# Nanobody design against a DUF1934 domain-containing protein

An arginine at the edge of a hydrophobic patch was the most distinctive residue of the site, which lay mostly on β-strands. The target was a DUF1934 domain-containing protein, possibly just one domain of it, and the binder was a 116-residue nanobody. All structures and binding effects here were computed, not measured.

Target sequence: MENIKIKLTSKITQEDQSATFSRTGFGTIEQLDNGFRVNYQEENKNGNVPVKLLIKPKELVMQRGKIEDNDYTMMKFEPGEKKNCRIIAHSKIMDLTSVTNKLDFSGEIGENMQLNVEYDLFSGLYLVGNYAIKIDFYH

Starting nanobody: QLQLVESGGGLVQAGGSMRLSCAASGSVGFFISGWHRQAPGKQRELVAAILKGAIAVDDSVKGRFTISRDNTKNTVYLQMNSLKVEDTAVYYCARWYVFDTDETYWGQGTQVTVSS

Numbering runs sequentially along each chain and follows no antibody scheme. In the starting model, the binder's CDR3 reached that arginine, Arg64, and the target's hydrophobic Ile87 and Leu121. CDR1 lay along target residues Ile12 to Ala19, and CDR2 covered target Met94 and Val128. Each step was built on, and compared with, the best design so far, called the reference.

Step 1. A54E replaced a CDR2 alanine that only grazed target Ser123. The variant's predicted binding paralleled the reference, which stayed in place. Glu54 lay against target Met94 and formed a backbone hydrogen bond with Ser123, while binder Ile32 also reached Met94. These added contacts brought no evident benefit.

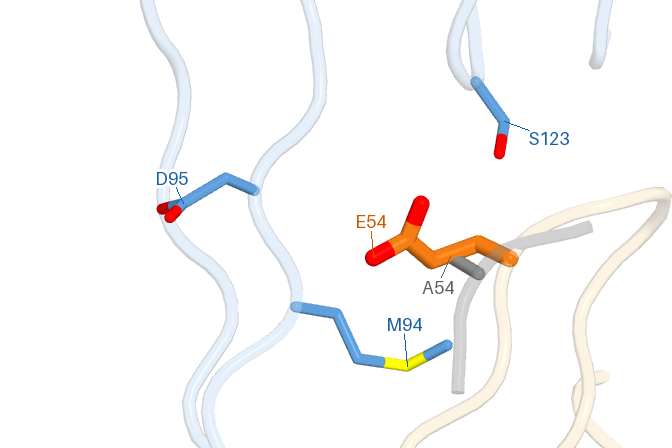
A54E near target Met94, Asp95 and Ser123, with the old side chain gray, the new one orange and target residues blue. Throughout, dashed lines are the polar contacts of just the one model drawn; the text follows the consensus of the predictions, so the two can differ.

Step 2. G53I+A54L+I55M changed consecutive CDR2 residues. Gly53 had brushed target Ser123 and Tyr126, Ala54 had brushed Ser123, and Ile55 had no consistent partner. The predicted effect on binding was unfavorable, and the set was dropped. The variant could not be placed reliably on the target. Losing a flexible glycine may have strained the loop, but no replacement was tested alone.

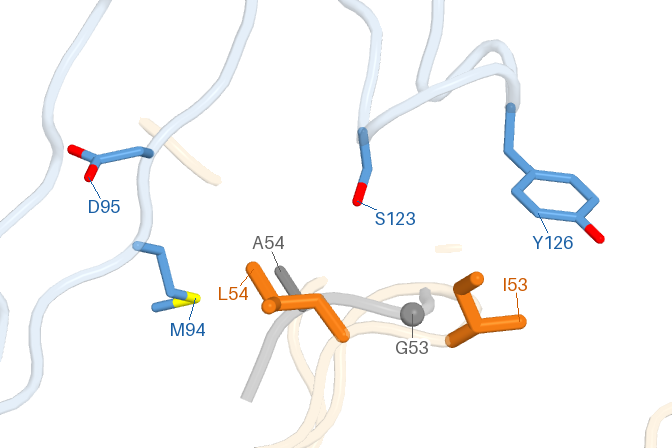
G53I+A54L near target Met94, Ser123 and Tyr126.

Step 3. F30L+Y97K+E103D altered CDR1 and CDR3. Phe30 had covered target Ile12, Gln14 and Gln17 through Ala19, Tyr97 had rested on target Phe21, and Glu103 had skimmed target Arg23 and Lys45. The set left an equally good binder by prediction and was not kept. Leu30 covered less of the strands but made a backbone hydrogen bond with Gln14, Lys97 still met Phe21, and Asp103 paired with Lys45. Gains and losses may have cancelled.

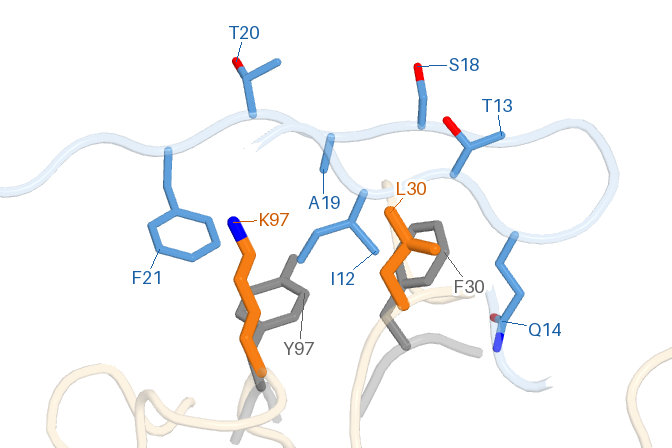
F30L+Y97K with target Ile12, Gln14, Ala19 and Phe21.

Step 4. In G29S+F30L+F99L, the same Phe30 replacement was joined by changes at Gly29, which grazed target Gln14, and CDR3's Phe99, which contacted target Arg64, Thr73, Met75, Ile87 and Leu121. Predicted affinity was maintained, and the reference stood. Ser29 hydrogen-bonded to target Gln17, Leu30 lost target Ile12 and Ala19, and Leu99 retained only Thr73. New packing elsewhere, including binder His36 on target His90, may have compensated.

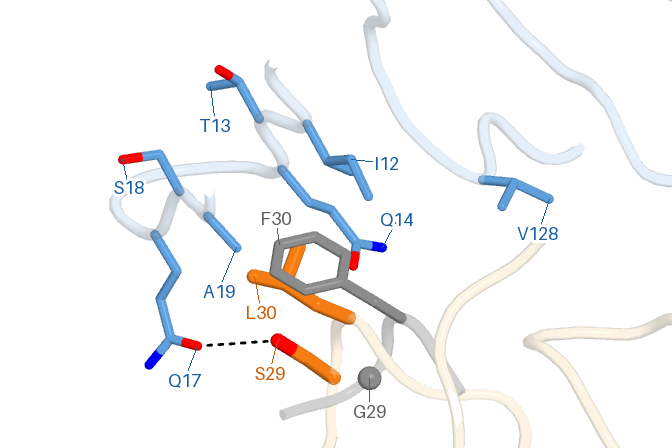
G29S+F30L with target Ile12, Gln14, Gln17 and Ser18.

Step 5. I32F+A56V+T101S changed a marginal contact in each CDR: Ile32 with target Ile87, Ala56 with target Ile93 and Met94, and Thr101 with target Arg64. Modelled binding afterwards was about unchanged, so the set was left behind. Phe32 and Val56 both met Met94, and Ser101 hydrogen-bonded to target Asp71. However, binder Leu51 lost Met94 and binder Phe99 lost Ile87, suggesting that packing was merely redistributed.

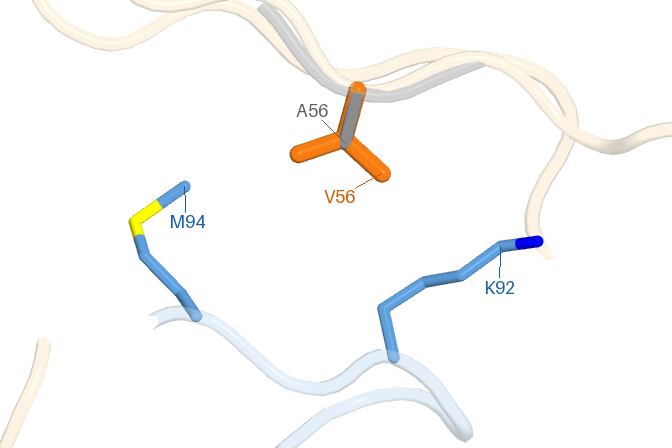
A56V by target Lys92 and Met94, with the old binder laid onto the new pose.

Step 6. L51Y replaced the CDR2 leucine seated on target Met94, Leu96 and Val128. The variant underperformed the reference in predicted binding and was discarded. No dependable model of the complex emerged. A rigid ring with a polar hydroxyl may have fitted this hydrophobic spot less well than leucine.

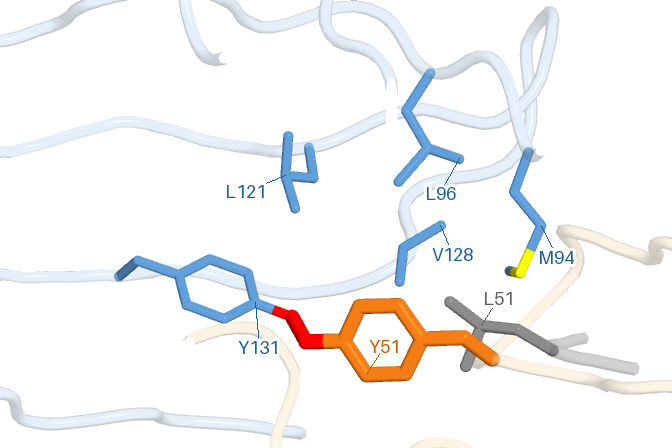
L51Y among target Met94, Leu96 and Val128.

Step 7. G29S+K52V+T101S combined two serines seen earlier with a CDR2 replacement. Lys52 had leaned on target Val128, while Gly29 and Thr101 had scarcely reached target Gln14 and Arg64, respectively. The computed effect was favorable, and this became the reference. Val52 nestled against target Gln14, Glu15, Tyr126 and Val128, Ser29 hydrogen-bonded to target Gln17, and Ser101 stayed marginal. The binder's framework added contacts from His36 to target His90 and from Arg69 to Glu15. A compact, uncharged valine plausibly suited this surface, though its contribution was not isolated.

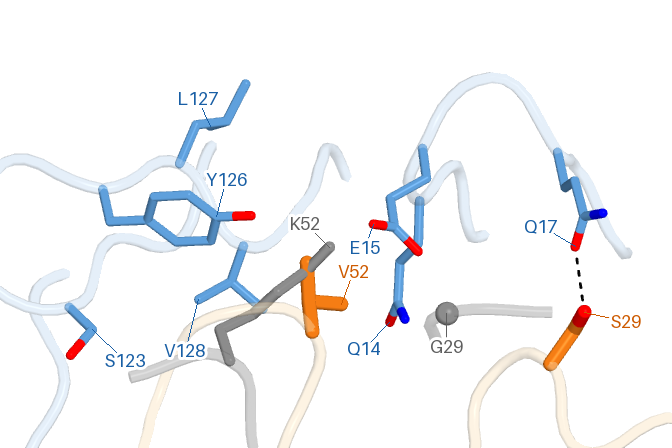
G29S+K52V with target Gln14, Gln17, Tyr126 and Val128.

Step 8. L51S put a small polar residue in place of the leucine, which now rested on target Val128. It left the nanobody a far weaker predicted binder and was rejected. Its placement on the target was uncertain. Together with the tyrosine result, this suggested that position 51 needed a medium-sized hydrophobic side chain.

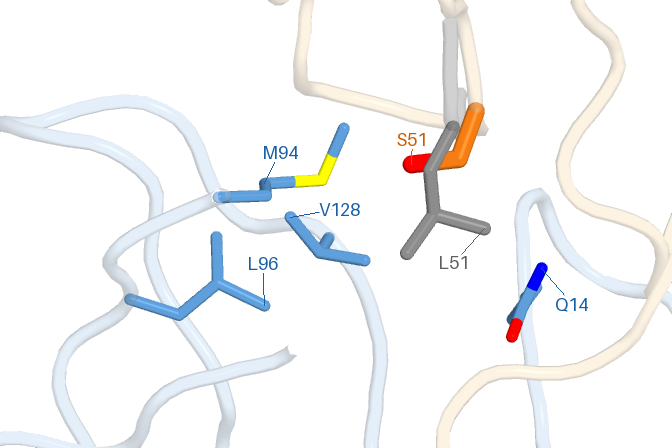
L51S near target Met94, Leu96 and Val128, with the variant laid onto the earlier design's pose.

Step 9. F99L, this time alone, removed the ring lying among target Thr73, Met75, Ile87, Leu121 and Tyr131. Computed affinity held roughly steady, and Phe99 stayed. Leu99 kept Ile87 and Tyr131, and binder Asp102 regained a salt bridge to target Arg64. As in step 4, the patch appeared to tolerate a smaller hydrophobic residue.

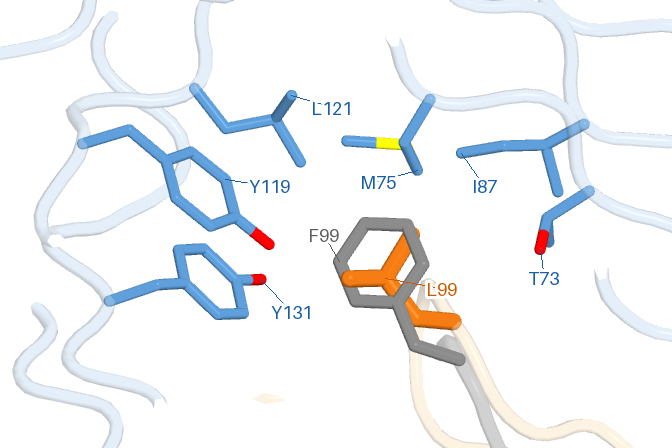
F99L among target Thr73, Met75, Ile87, Leu121 and Tyr131.

Step 10. A56I enlarged the CDR2 alanine that just reached target Ile93 and Met94. Binding after the replacement was predicted to improve, and it was carried forward. Ile56 pressed against Met94, and binder Ser29 gained a backbone hydrogen bond with target Gln14. The larger side chain probably buried more of the methionine. Valine had brought no gain in step 5, but it was shorter and came with other changes.

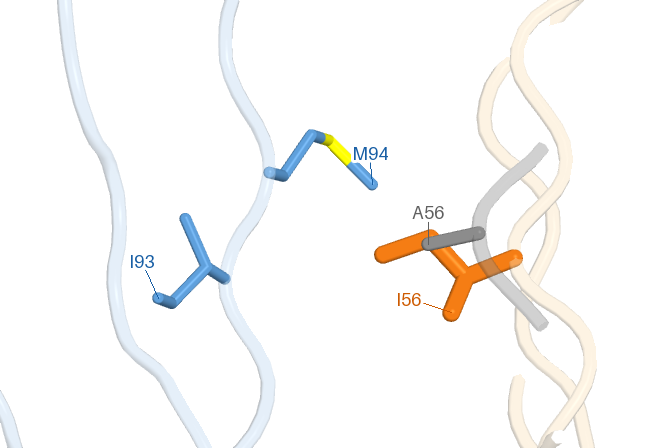
A56I beside target Ile93 and Met94.

Step 11. Y97H exchanged the CDR3 ring resting on target Phe21 for a smaller one. The variant's modelled binding was on a par with the reference, so tyrosine remained. His97 touched both Phe21 and target Ile12. With lysine also tolerated in step 3, the position seemed permissive.

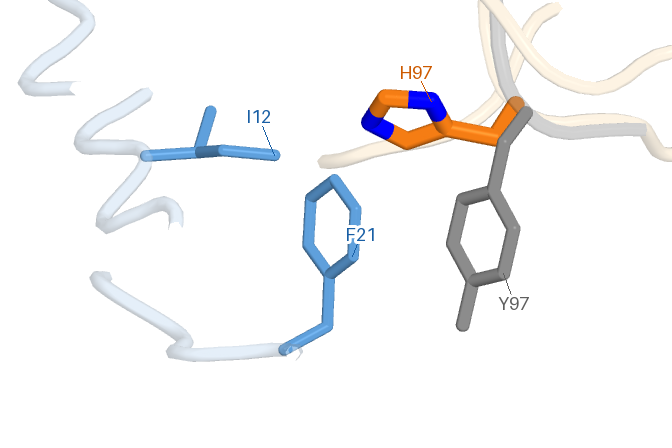
Y97H beside target Ile12 and Phe21.

Step 12. D100R reversed the charge of a CDR3 aspartate that formed salt bridges with target Arg23 and Arg64. The predicted effect was strongly favorable, making this the new reference. Arg100 paired with target Glu42 and lay against target Phe21 and Arg64, despite the two positive charges close by. Binder Ile32 and Leu51 also gained contact with target Met94. Arginine is long and ends in a flat group that can stack, so packing and the Glu42 bridge may together have outweighed the repulsion.

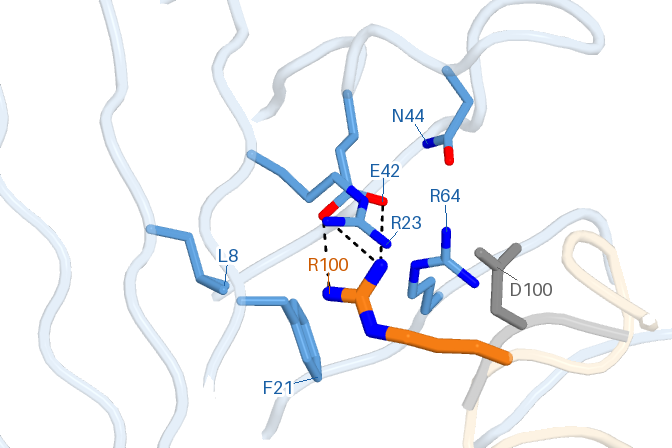
D100R with target Phe21, Arg23, Glu42 and Arg64.

Step 13. D102Q neutralized a CDR3 residue that had a salt bridge to target Arg64 and a backbone hydrogen bond with target Asn46. It left a binder expected to be about as good, and was not adopted. Gln102 hydrogen-bonded to Arg64 and the backbone of target Asp71, and touched target Val49. These contacts apparently made up for the lost charge pair.

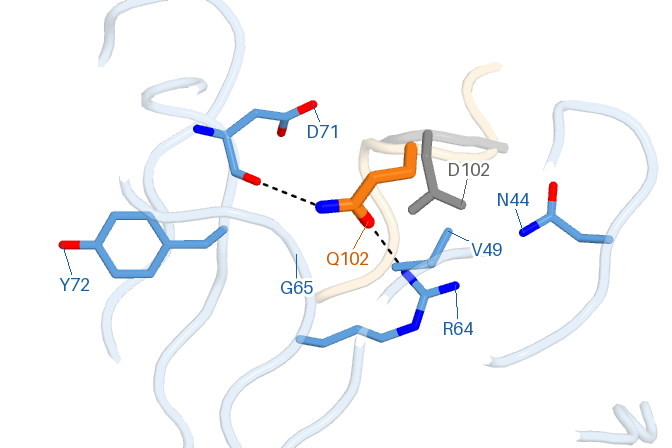
D102Q with target Val49, Arg64 and Asp71.

Step 14. R100W replaced the arginine that paired with target Glu42 and rested on target Phe21 and Arg64. The variant's predicted binding fell far below the reference, and Arg100 was retained. Trp100 contacted target Ile12, Phe21 and Tyr131 and made a backbone hydrogen bond with target Arg23, but the Glu42 bridge was gone. Bulk and stacking alone seemed insufficient in this charged corner.

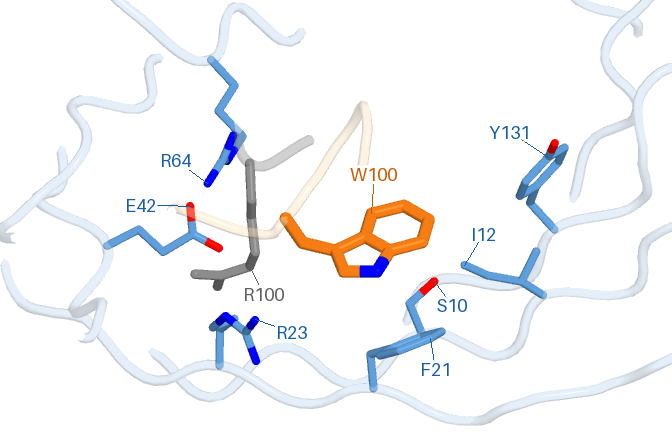
R100W near target Phe21, Arg23, Glu42 and Tyr131, with the old binder laid onto the new pose.

Step 15. I56L moved the branch point of the side chain lying on target Lys92 and Met94. Predicted affinity was essentially maintained, and isoleucine stayed. Leu56 kept Met94 but lost Lys92, suggesting that covering the methionine mattered more than exact shape.

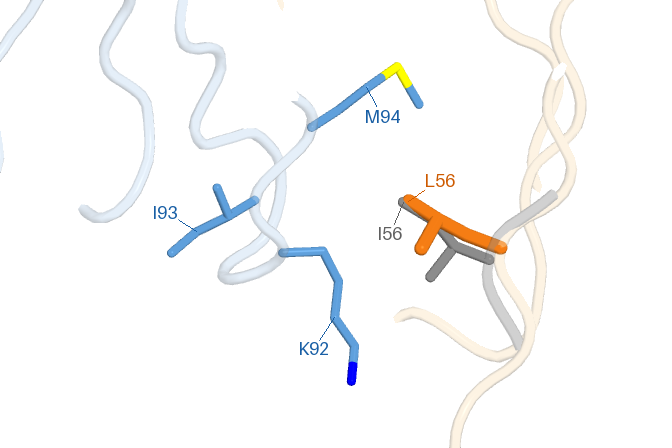
I56L beside target Lys92, Ile93 and Met94.

Step 16. T104N replaced a CDR3 threonine hydrogen-bonded to target His90. Computed binding afterwards was reduced, and the replacement was dropped. Asn104 only brushed target Lys45, and binder His36 and Trp96 also lost their packing against His90. The threonine may therefore have helped hold a cluster together around that histidine.

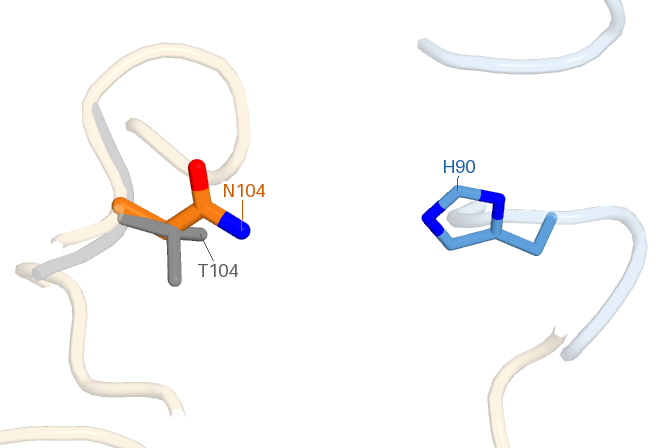
T104N beside target His90.

The best design was the one from step 12, which carried G29S+K52V+A56I+D100R+T101S. Its predicted binding was far better than that of the start, and its interface was modelled with moderate confidence.

Final nanobody: QLQLVESGGGLVQAGGSMRLSCAASGSVSFFISGWHRQAPGKQRELVAAILVGAIIVDDSVKGRFTISRDNTKNTVYLQMNSLKVEDTAVYYCARWYVFRSDETYWGQGTQVTVSS

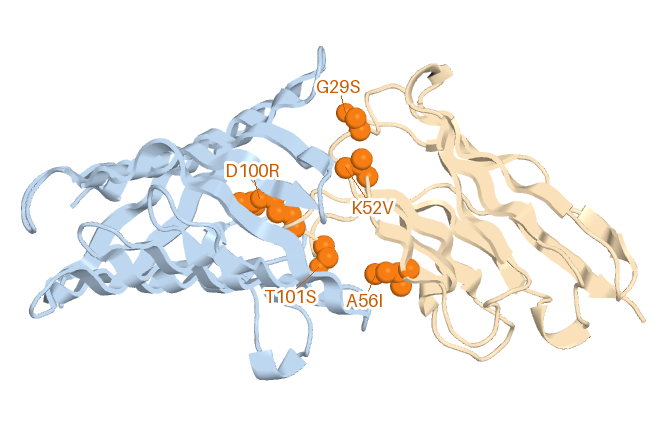
The final complex, with the target pale blue, the binder pale orange and the side chains of G29S+K52V+A56I+D100R+T101S as orange spheres.

For this target, the predictions favored a CDR3 with arginine at position 100, reaching target Glu42 while packing against Phe21 and Arg64, and threonine at 104, bonding to target His90. In CDR2 they favored aliphatic side chains: leucine at 51 on target Met94, Leu96 and Val128, and isoleucine or leucine at 56 on Met94. Binder Val52, Ser29 and Ser101 were supported only as a group. Binder Phe30 and Phe99 made broad contacts, yet variants with leucine there held up, and positions 97 and 102 also tolerated change.

The predictions argued against serine or tyrosine at binder position 51, aspartate or tryptophan at 100, asparagine at 104, and the combined hydrophobic replacements at 53 to 55. Extra contacts alone often changed little, and beside the target's arginines, matching the whole neighborhood appeared to count for more than supplying an opposite charge.